User: A tryptophan sits in a loop of my target, between a glycine and two acidic residues. How might an antibody engage it and the nearby helices? The target is holo-[acyl-carrier-protein] synthase from Candidatus Cloacimonadota: MIYGIGTDIVKVARLQKSMEQNARVAEKLFTEAEIQYCESRAAKYQSYAARFAAKEAVMKALGTGWDERVHWQNIEIIKPEDSAPYVVLHNDTKAFAHEQAIGKIHLSISHEKDYATAFVVIEKTNS

The starting heavy and light variable domains are: VH: EVQLQQSGTVLARPGASVKMSCEASGYLSLTSQFHWVKQRPGQGLEWIGAIIPLIMEISYIQKFKGKAKLTAVTSTTSVYMELSSLTNEDSAVYYCTLIDHDNGGIYWGQGTLVTVSA VL: EIVLTQSPVTLSVTPGDSVSLSCRASRDVSRHLHWFQQTSHESPRLLIKYANKLASGIPSRFSGSGSGTDFTLSINSVETEDFGMYFCQQGYSKPITFGGGTKLEIK

Predicted structure:
């Protein structure tokens, strides 16, 4: 059973400009591991935009407009060397997901030079 | 504490346009979201749309598409709303409200009174 | 669009009375229901967020309850500054919608 779906699209240059205007943007939106990964890439702002889009898509799929337990830092996007990226929830966001009977989170990211997009499908826990 | 300061009262004629501002002060989360709300005298509150300045993401209720235009400057904590082709039905107080995702706070500006008359 | 229906439309009370205001959503909004107070010619003031969480600086005589579609704002021992309009708002989905309001007035 599907709990929710979410999608988001991010214009890379818009995120880049905001991140360049305030050095703390990366610190507040991304985990240290995400920053280390993105900073290692030649097109680092595409990687940042992809992760931001993924986080937004997860938030939309959780069905939370403005629930205070859902936070960007607690939605981590992990990219293994040889497989597709996936989502890990932490802290209060993980607790919120457990309370809502959230099961597996499926993530697909696509990007090109100018845009990054993400699509998320969240299953209910099996009962 | 976050405070929202809106621009002053506007007297306008039918057919004109008006642009109003909302400037936030205090600590803002990066992911704060600005919303605009209309209230006619003696009536309820009507949502117009929202803007996320970080990524310049804008949404409108269908009624206000083409009527309202939301903008922001990415280097500041200021957002703007322009209303075009004004009619008497646009006479209202317009509020900006800020959603702070870090602390869950919801803040309201003092409102901008727009009066449209011949 | 999620419709919020508030009742009663008007509630006349004497200071010291306790009251309950109702907000009903046309669809499940989970706990994404917020309560605001608006006194004449002023901006809305947040009272309760996420159905039952007291906003900062709000007296404990205010409380909220409910989830899903039925929500209640309670005021224990109404004080003279409490008279005015009360609105509910859902933040579950866009467009963000508001109830029609309940006017709390002195009897």
């Amino acid at each position: 059973m599907i709990y929710g779906i979410g999608t988001d699209i991010v214009k890379v240059a818009r995120l880049q400009k905001s991140m360049e205007q305030n050095a703390r943007v990366a610190e507040k939106l991304f985990t240290e591991a995400e920053i280390q990964y993105c900073e290692s890439r030649a097109a680092k702002y595409q990687s940042y935009a992809a992760r931001f889009a993924a986080k937004e898509a997860v938030m939309k799929a959780l069905g939370t407009g403005w629930d205070e337990r859902v936070h960007w830092q607690n939605i981590e996007i992990i990219k293994p060397e040889d497989s597709a990226p996936y989502v890990v929830l932490h802290n209060d966001t993980k607790a919120f997901a457990h309370e809502q009977a959230i099961g597996k989170i499926h993530l697909s990211i696509s990007h090109e030079k100018d845009y990054a997009t993400a699509f998320v499908v969240i299953e209910k826990t099996n009962s | 504490e976050v405070q929202l300061q809106q621009s002053g009262t506007v007297l306008a004629r039918p057919g004109a346009s008006v642009k109003m501002s909302c400037e936030a002060s205090g600590y803002l989360s990066l992911t704060s979201q600005f919303h605009w709300v209309k209230q006619r005298p003696g009536q309820g509150l009507e949502w117009i749309g929202a803007i996320i300045p970080l990524i310049m993401e804008i949404s409108y209720i269908q009624k206000f598409k083409g009527k309202a235009k939301l903008t922001a400057v990415t280097s500041t904590t200021s957002v703007y709303m322009e209303l075009s082709s004004l009619t008497n039905e646009d006479s209202a107080v317009y509020y900006c409200t800020l959603i702070d995702h870090d602390n869950g706070g919801i803040y309201w500006g003092q409102g901008t009174l727009v009066t449209v008359s011949a | 669009e999620i419709v919020l229906t508030q009742s009663p439309v008007t509630l006349s009370v004497t200071p010291g009375d306790s009251v309950s205001l109702s907000c009903r959503a046309s669809r499940d909004v989970s706990r994404h229901l917020h309560w605001f107070q608006q006194t004449s010619h002023e901006s809305p003031r947040l009272l309760i967020k996420y159905a039952n969480k007291l906003a900062s600086g709000i007296p404990s005589r205010f409380s909220g309850s409910g989830s899903g579609t039925d929500f209640t704002l309670s005021i224990n021992s109404v004080e003279t500054e409490d008279f005015g309009m009360y609105f509910c708002q859902q933040g579950y989905s866009k467009p963000i919608t508001f109830g029609g309001g309940t006017k709390l007035e002195i009897k």

Expert: That is target Trp66, with each chain numbered sequentially. All structures and outcomes here are model predictions, and experiments might show something different.

User: The first trial is heavy Thr31→Ile + heavy Met56→Leu + light Tyr92→Gly. What happens?

Expert: The starting antibody has no reliable pose, so the old residues have no assignable contacts. The set is predicted to be harmless but no help. The pose remains uncertain, and the baseline stays.

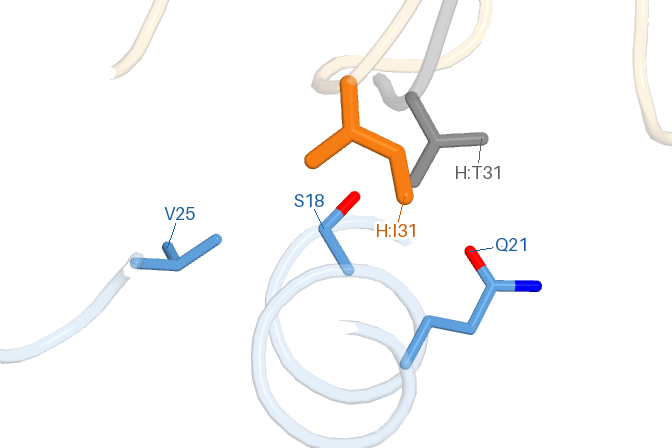
Heavy Thr31→Ile near target Ser18, Gln21 and Val25, with the old binder overlaid on the new pose, the old side chain gray, the new one orange and target residues blue. Each close-up shows one of several predicted models, with close polar atoms joined by dashes; some don't hold up in repeat predictions, and the text doesn't count them.

User: What about heavy Thr31→Val alone, in CDR-H1?

Expert: Again the threonine's partners are unknown. This variant is predicted to bind better and becomes the baseline. A pose emerges with Val31 against target Val70 and Trp72. Swapping a hydroxyl for a methyl may suit that nonpolar patch, although isoleucine, in its mixed trial, brought no gain.

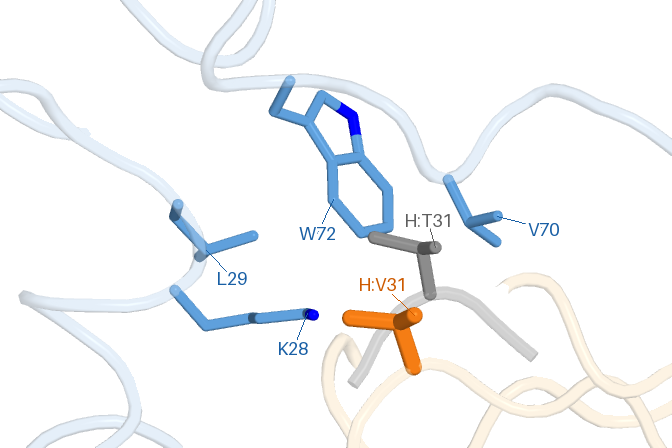
Heavy Thr31→Val with target Lys28, Leu29, Val70 and Trp72.

User: Next is heavy Leu28→Asp + heavy Leu54→Val + light Lys94→Arg.

Expert: Heavy Leu28 has no stable partner, heavy Leu54 rests on target Val25, Leu29 and Trp72, and light Lys94 lies against target Trp66. The trio is predicted to boost binding greatly, and all three are kept.

Asp28 forms salt bridges to target Arg24 and Lys28, while Val54 and Arg94 keep their predecessors' partners. Heavy Gln33 also gains contact with target Trp66 and Val70. An acid facing a basic helix is a plausible explanation, but no mutation is isolated.

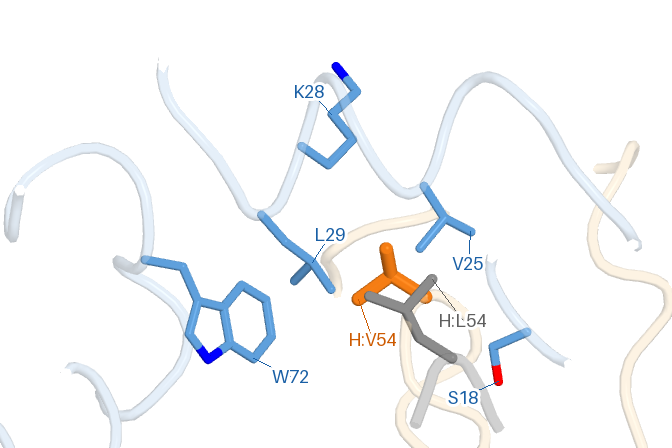
Heavy Leu54→Val with target Ser18, Val25, Lys28, Leu29 and Trp72.

User: And heavy Val31→Asn + light Arg31→Tyr + light Tyr50→Asp?

Expert: In this baseline, heavy Val31 touches target Lys28. Light Arg31 forms a salt bridge to target Glu68, which light Tyr50 also touches. The combination comes out ahead in the prediction and is carried forward.

Heavy Asn31 stays against Lys28, light Tyr31 has no consistent contact, and light Asp50 sits near the like-charged Glu68. Light Lys49 takes over the salt bridge, while light His32 loses hydrogen bonds to target Thr64 and Asp67. These contacts do not readily explain the gain.

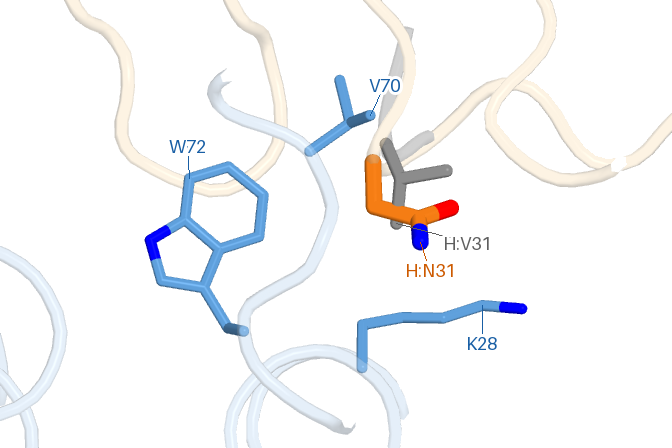
Heavy Val31→Asn with target Lys28, Val70 and Trp72.

User: What does the reversal, light Asp50→Tyr, do?

Expert: It removes the CDR-L2 acid beside target Glu68, and is predicted to diminish binding, so Asp50 stays. Tyrosine rests on Glu68 and light His32 regains its hydrogen bonds. However, the light Lys49 salt bridge disappears, as does a hydrogen bond from the heavy Ile55 backbone to target Arg14. Aspartate may help position Lys49, outweighing the apparent repulsion.

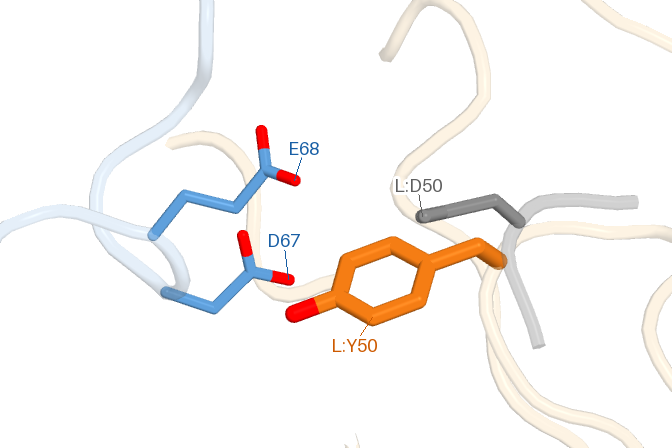
Light Asp50→Tyr with target Asp67 and Glu68.

User: How about Asn31→Val + Gln33→Leu + His101→Phe, all heavy?

Expert: Asn31 touches target Lys28, and His101 in CDR-H3 touches Val70. Gln33 hydrogen-bonds to the target Trp66 backbone and lies against Trp66, Asp67 and Val70. The variant is predicted to bind far more weakly and is dropped.

Val31 still meets Lys28, Phe101 moves to Trp72, and Leu33 retains only Trp66. Leucine cannot make glutamine's side-chain hydrogen bond, a likely cost, though the other mutations may contribute.

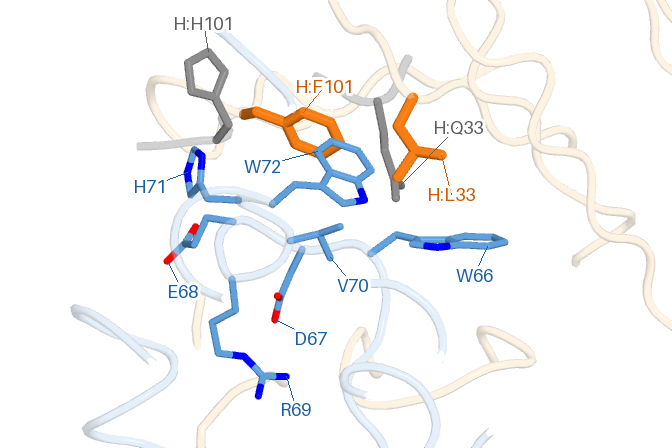
Heavy Gln33→Leu + heavy His101→Phe with target Trp66, Asp67, Val70, Trp72 and their neighbors.

User: Then heavy Ile52→Leu + heavy Met56→Gly + light Asp50→Tyr?

Expert: In CDR-H2, Ile52 presses on target Trp66 and the Met56 backbone hydrogen-bonds to target Arg14. Light Asp50 neighbors Glu68. This set falls far behind in the prediction and is not kept.

Leu52 shifts to Trp72, Gly56 loses steady contact, and Tyr50 lies on Asp67 and Glu68, again without the light Lys49 bridge. Tyr50 alone was a smaller setback, so the heavy mutations probably add to it, perhaps by loosening their loop.

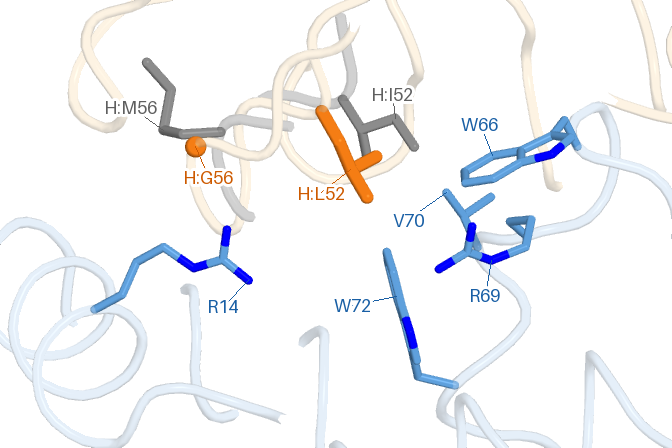
Heavy Ile52→Leu + heavy Met56→Gly with target Arg14, Trp66, Arg69, Val70 and Trp72.

User: What about light Gly91→Lys, in CDR-L3?

Expert: The glycine makes backbone-to-backbone hydrogen bonds with target Trp66 and Asp67. Lysine is predicted to be very harmful, so glycine stays. Despite the nearby acid, Lys91 finds no lasting partner. The pose shifts, heavy Gln33 loses its hydrogen bond, and heavy His35 leaves Trp66. Such close backbone pairing probably leaves little room for a side chain.

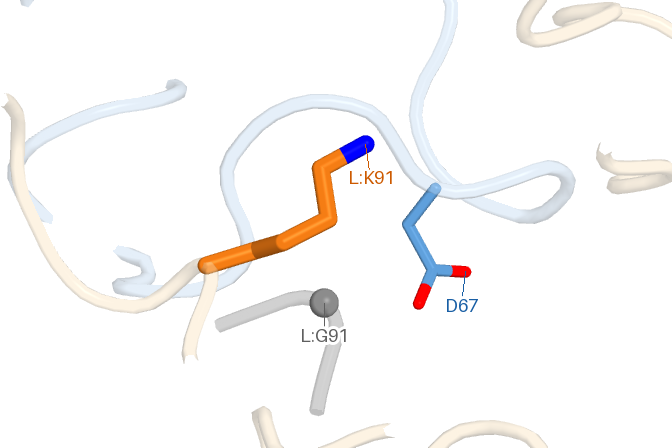
Light Gly91→Lys with target Asp67.

User: And an uncharged residue there, light Gly91→Leu?

Expert: Starting from the same backbone pairing, this is predicted to bind much worse and is discarded. Leu91 only grazes target Gly65 and Trp66, and both the pairing and the heavy Gln33 hydrogen bond vanish. That points to bulk or backbone shape more than charge.

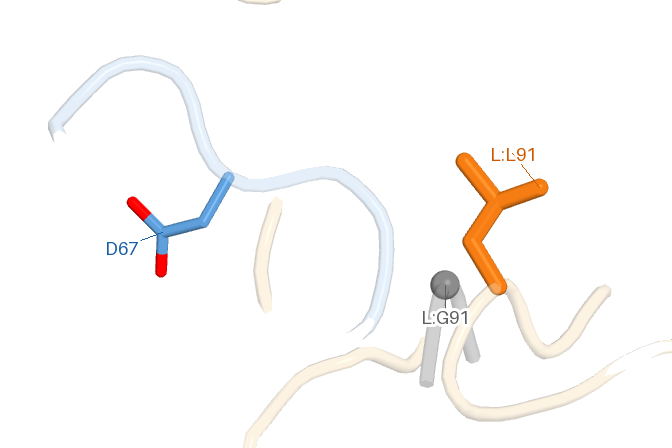
Light Gly91→Leu with target Asp67.

User: How does heavy Gln33→Val + heavy Val54→Ile + light Arg94→Ile fare?

Expert: Heavy Gln33 holds the Trp66 loop, heavy Val54 nestles among target Val25, Lys28, Leu29 and Trp72, and light Arg94 flanks Trp66. The set is predicted to bind worse, leaving the baseline unchanged.

Val33 and Ile94 both touch Trp66, but glutamine's hydrogen bond is gone. Ile54 keeps valine's partners and adds a backbone bond to target Ser18, while heavy Ile55 and Met56 lose theirs to Arg14. Either loss could matter.

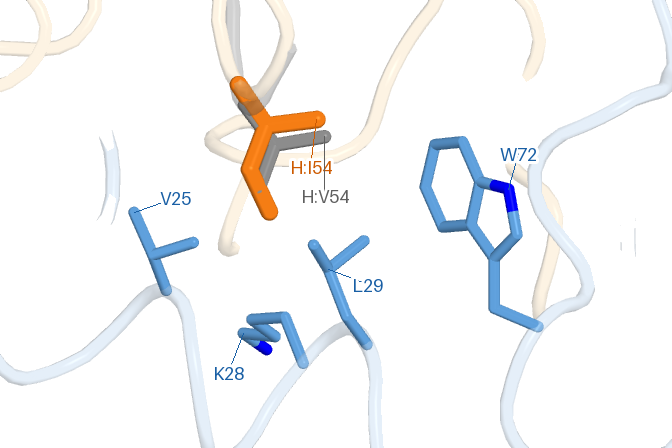
Heavy Val54→Ile with target Val25, Lys28, Leu29 and Trp72.

User: Consider Asp28→Thr + Leu30→Pro + Gln33→Tyr, all in CDR-H1.

Expert: Asp28 pairs with target Arg24 and Lys28, Leu30 leans on Arg24 and Val25, and Gln33 binds the Trp66 backbone. Together the mutations are predicted to diminish binding sharply and are rejected. No dependable pose remains. Lost charge, a proline-constrained loop or a bulky ring could each be responsible.

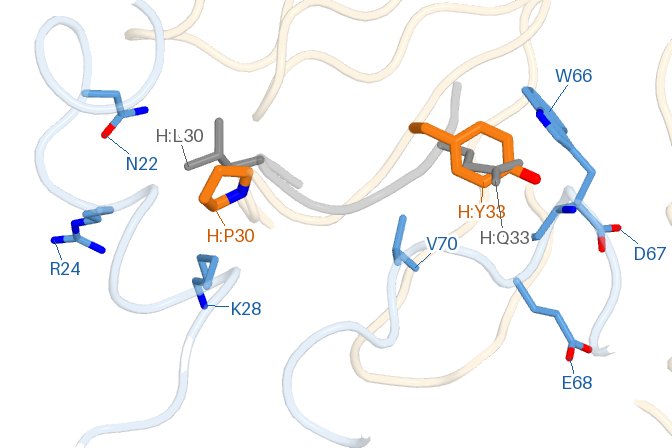
Heavy Gln33→Tyr + heavy Leu30→Pro with target Asn22, Arg24, Lys28, Trp66, Asp67, Glu68 and Val70.

User: What of heavy Asp28→Gly + heavy His35→Tyr + light Gly91→Ala?

Expert: Heavy Asp28 supplies those salt bridges, heavy His35 borders target Trp66, and light Gly91 pairs with the loop backbone. This comes out far behind in the prediction and is set aside. The pose is again unresolved. Removing the acid and crowding Trp66 are plausible causes, but alanine's own effect cannot be separated.

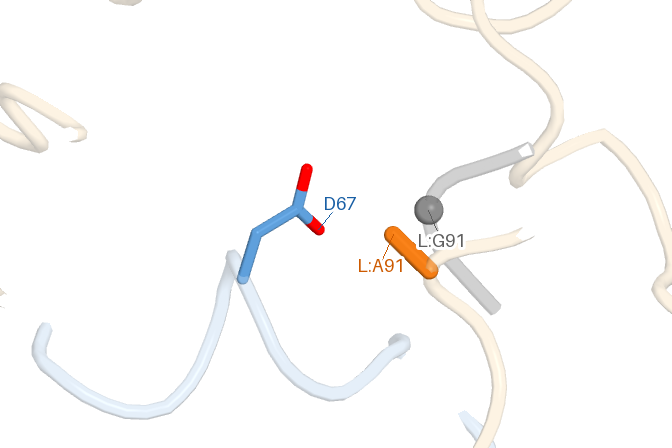
Light Gly91→Ala with target Asp67.

User: And heavy Asn31→Glu by itself?

Expert: The asparagine lies against target Lys28. Glutamate is predicted to bind more weakly, so Asn31 remains. Glu31 does form a salt bridge with Lys28, so the contacts do not explain the loss. Possibly a second acid beside heavy Asp28 gains too little to repay shedding its water.

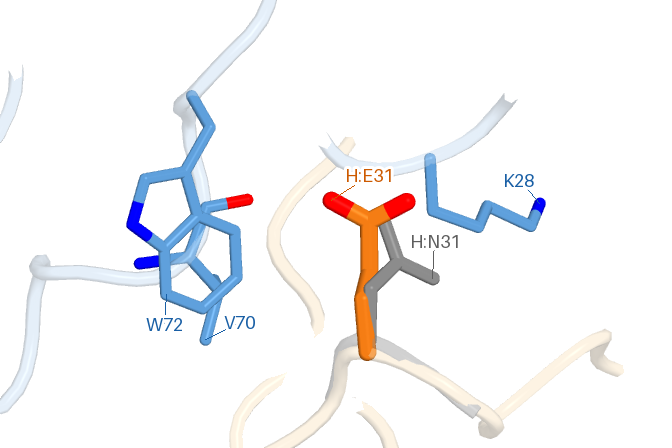
Heavy Asn31→Glu with target Lys28, Val70 and Trp72.

User: What does heavy Val54→Ile do alone?

Expert: Valine sits among target Val25, Lys28, Leu29 and Trp72. The extra carbon is predicted to be harmful, and valine is retained. Ile54 keeps those partners and gains the Ser18 backbone bond, but heavy Ile55 and Met56 again lose Arg14. The larger residue probably nudges CDR-H2 out of place, which would also fit valine's earlier replacement of leucine.

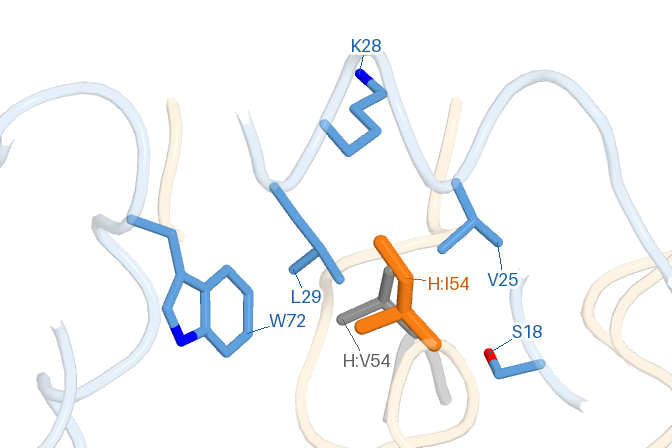
Heavy Val54→Ile with target Ser18, Val25, Lys28, Leu29 and Trp72.

User: Which design is best overall?

Expert: The fourth trial's design, which has a confidently modelled interface and is predicted to bind far better than the start. It carries heavy Asp28, Asn31 and Val54, and light Tyr31, Asp50 and Arg94: VH: EVQLQQSGTVLARPGASVKMSCEASGYDSLNSQFHWVKQRPGQGLEWIGAIIPVIMEISYIQKFKGKAKLTAVTSTTSVYMELSSLTNEDSAVYYCTLIDHDNGGIYWGQGTLVTVSA VL: EIVLTQSPVTLSVTPGDSVSLSCRASRDVSYHLHWFQQTSHESPRLLIKDANKLASGIPSRFSGSGSGTDFTLSINSVETEDFGMYFCQQGYSRPITFGGGTKLEIK

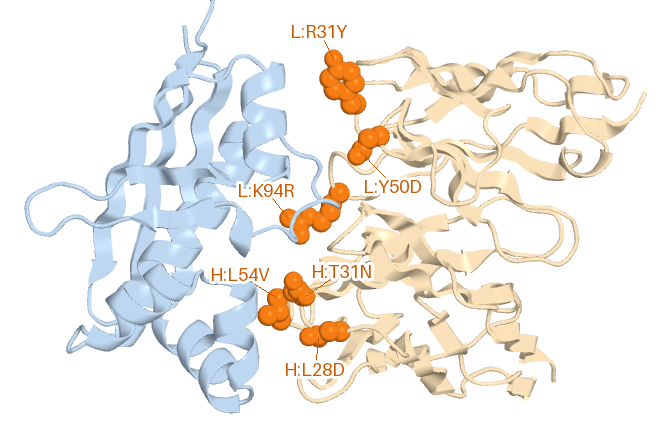
The final complex, with the target pale blue, the binder pale orange and side chains that differ from the start as orange spheres.

User: So what does this target want from a binder?

Expert: The predictions favor enclosing target Trp66 with heavy Gln33, His35, Ala50 and Ile52 and light Arg94 and Ile96, while light Gly91 and Tyr92 pair with the loop's backbone. Glycine at light 91 has the clearest support. A hydrogen-bonding glutamine at heavy 33 also looks valuable, though it was only changed alongside other residues.

On the helical side, they favor an acid at heavy 28 facing target Arg24 and Lys28, and a compact valine at heavy 54 against Val25, Leu29 and Trp72, with the backbone of heavy 55 and 56 reaching Arg14. Near target Glu68, they favor light Asp50 beside Lys49.

They disfavor bulk at light 91, isoleucine at heavy 54, tyrosine at light 50 and glutamate at heavy 31, where neutral asparagine does better. In these models, a new contact is of little use if it displaces the hydrogen bonds already holding the loops.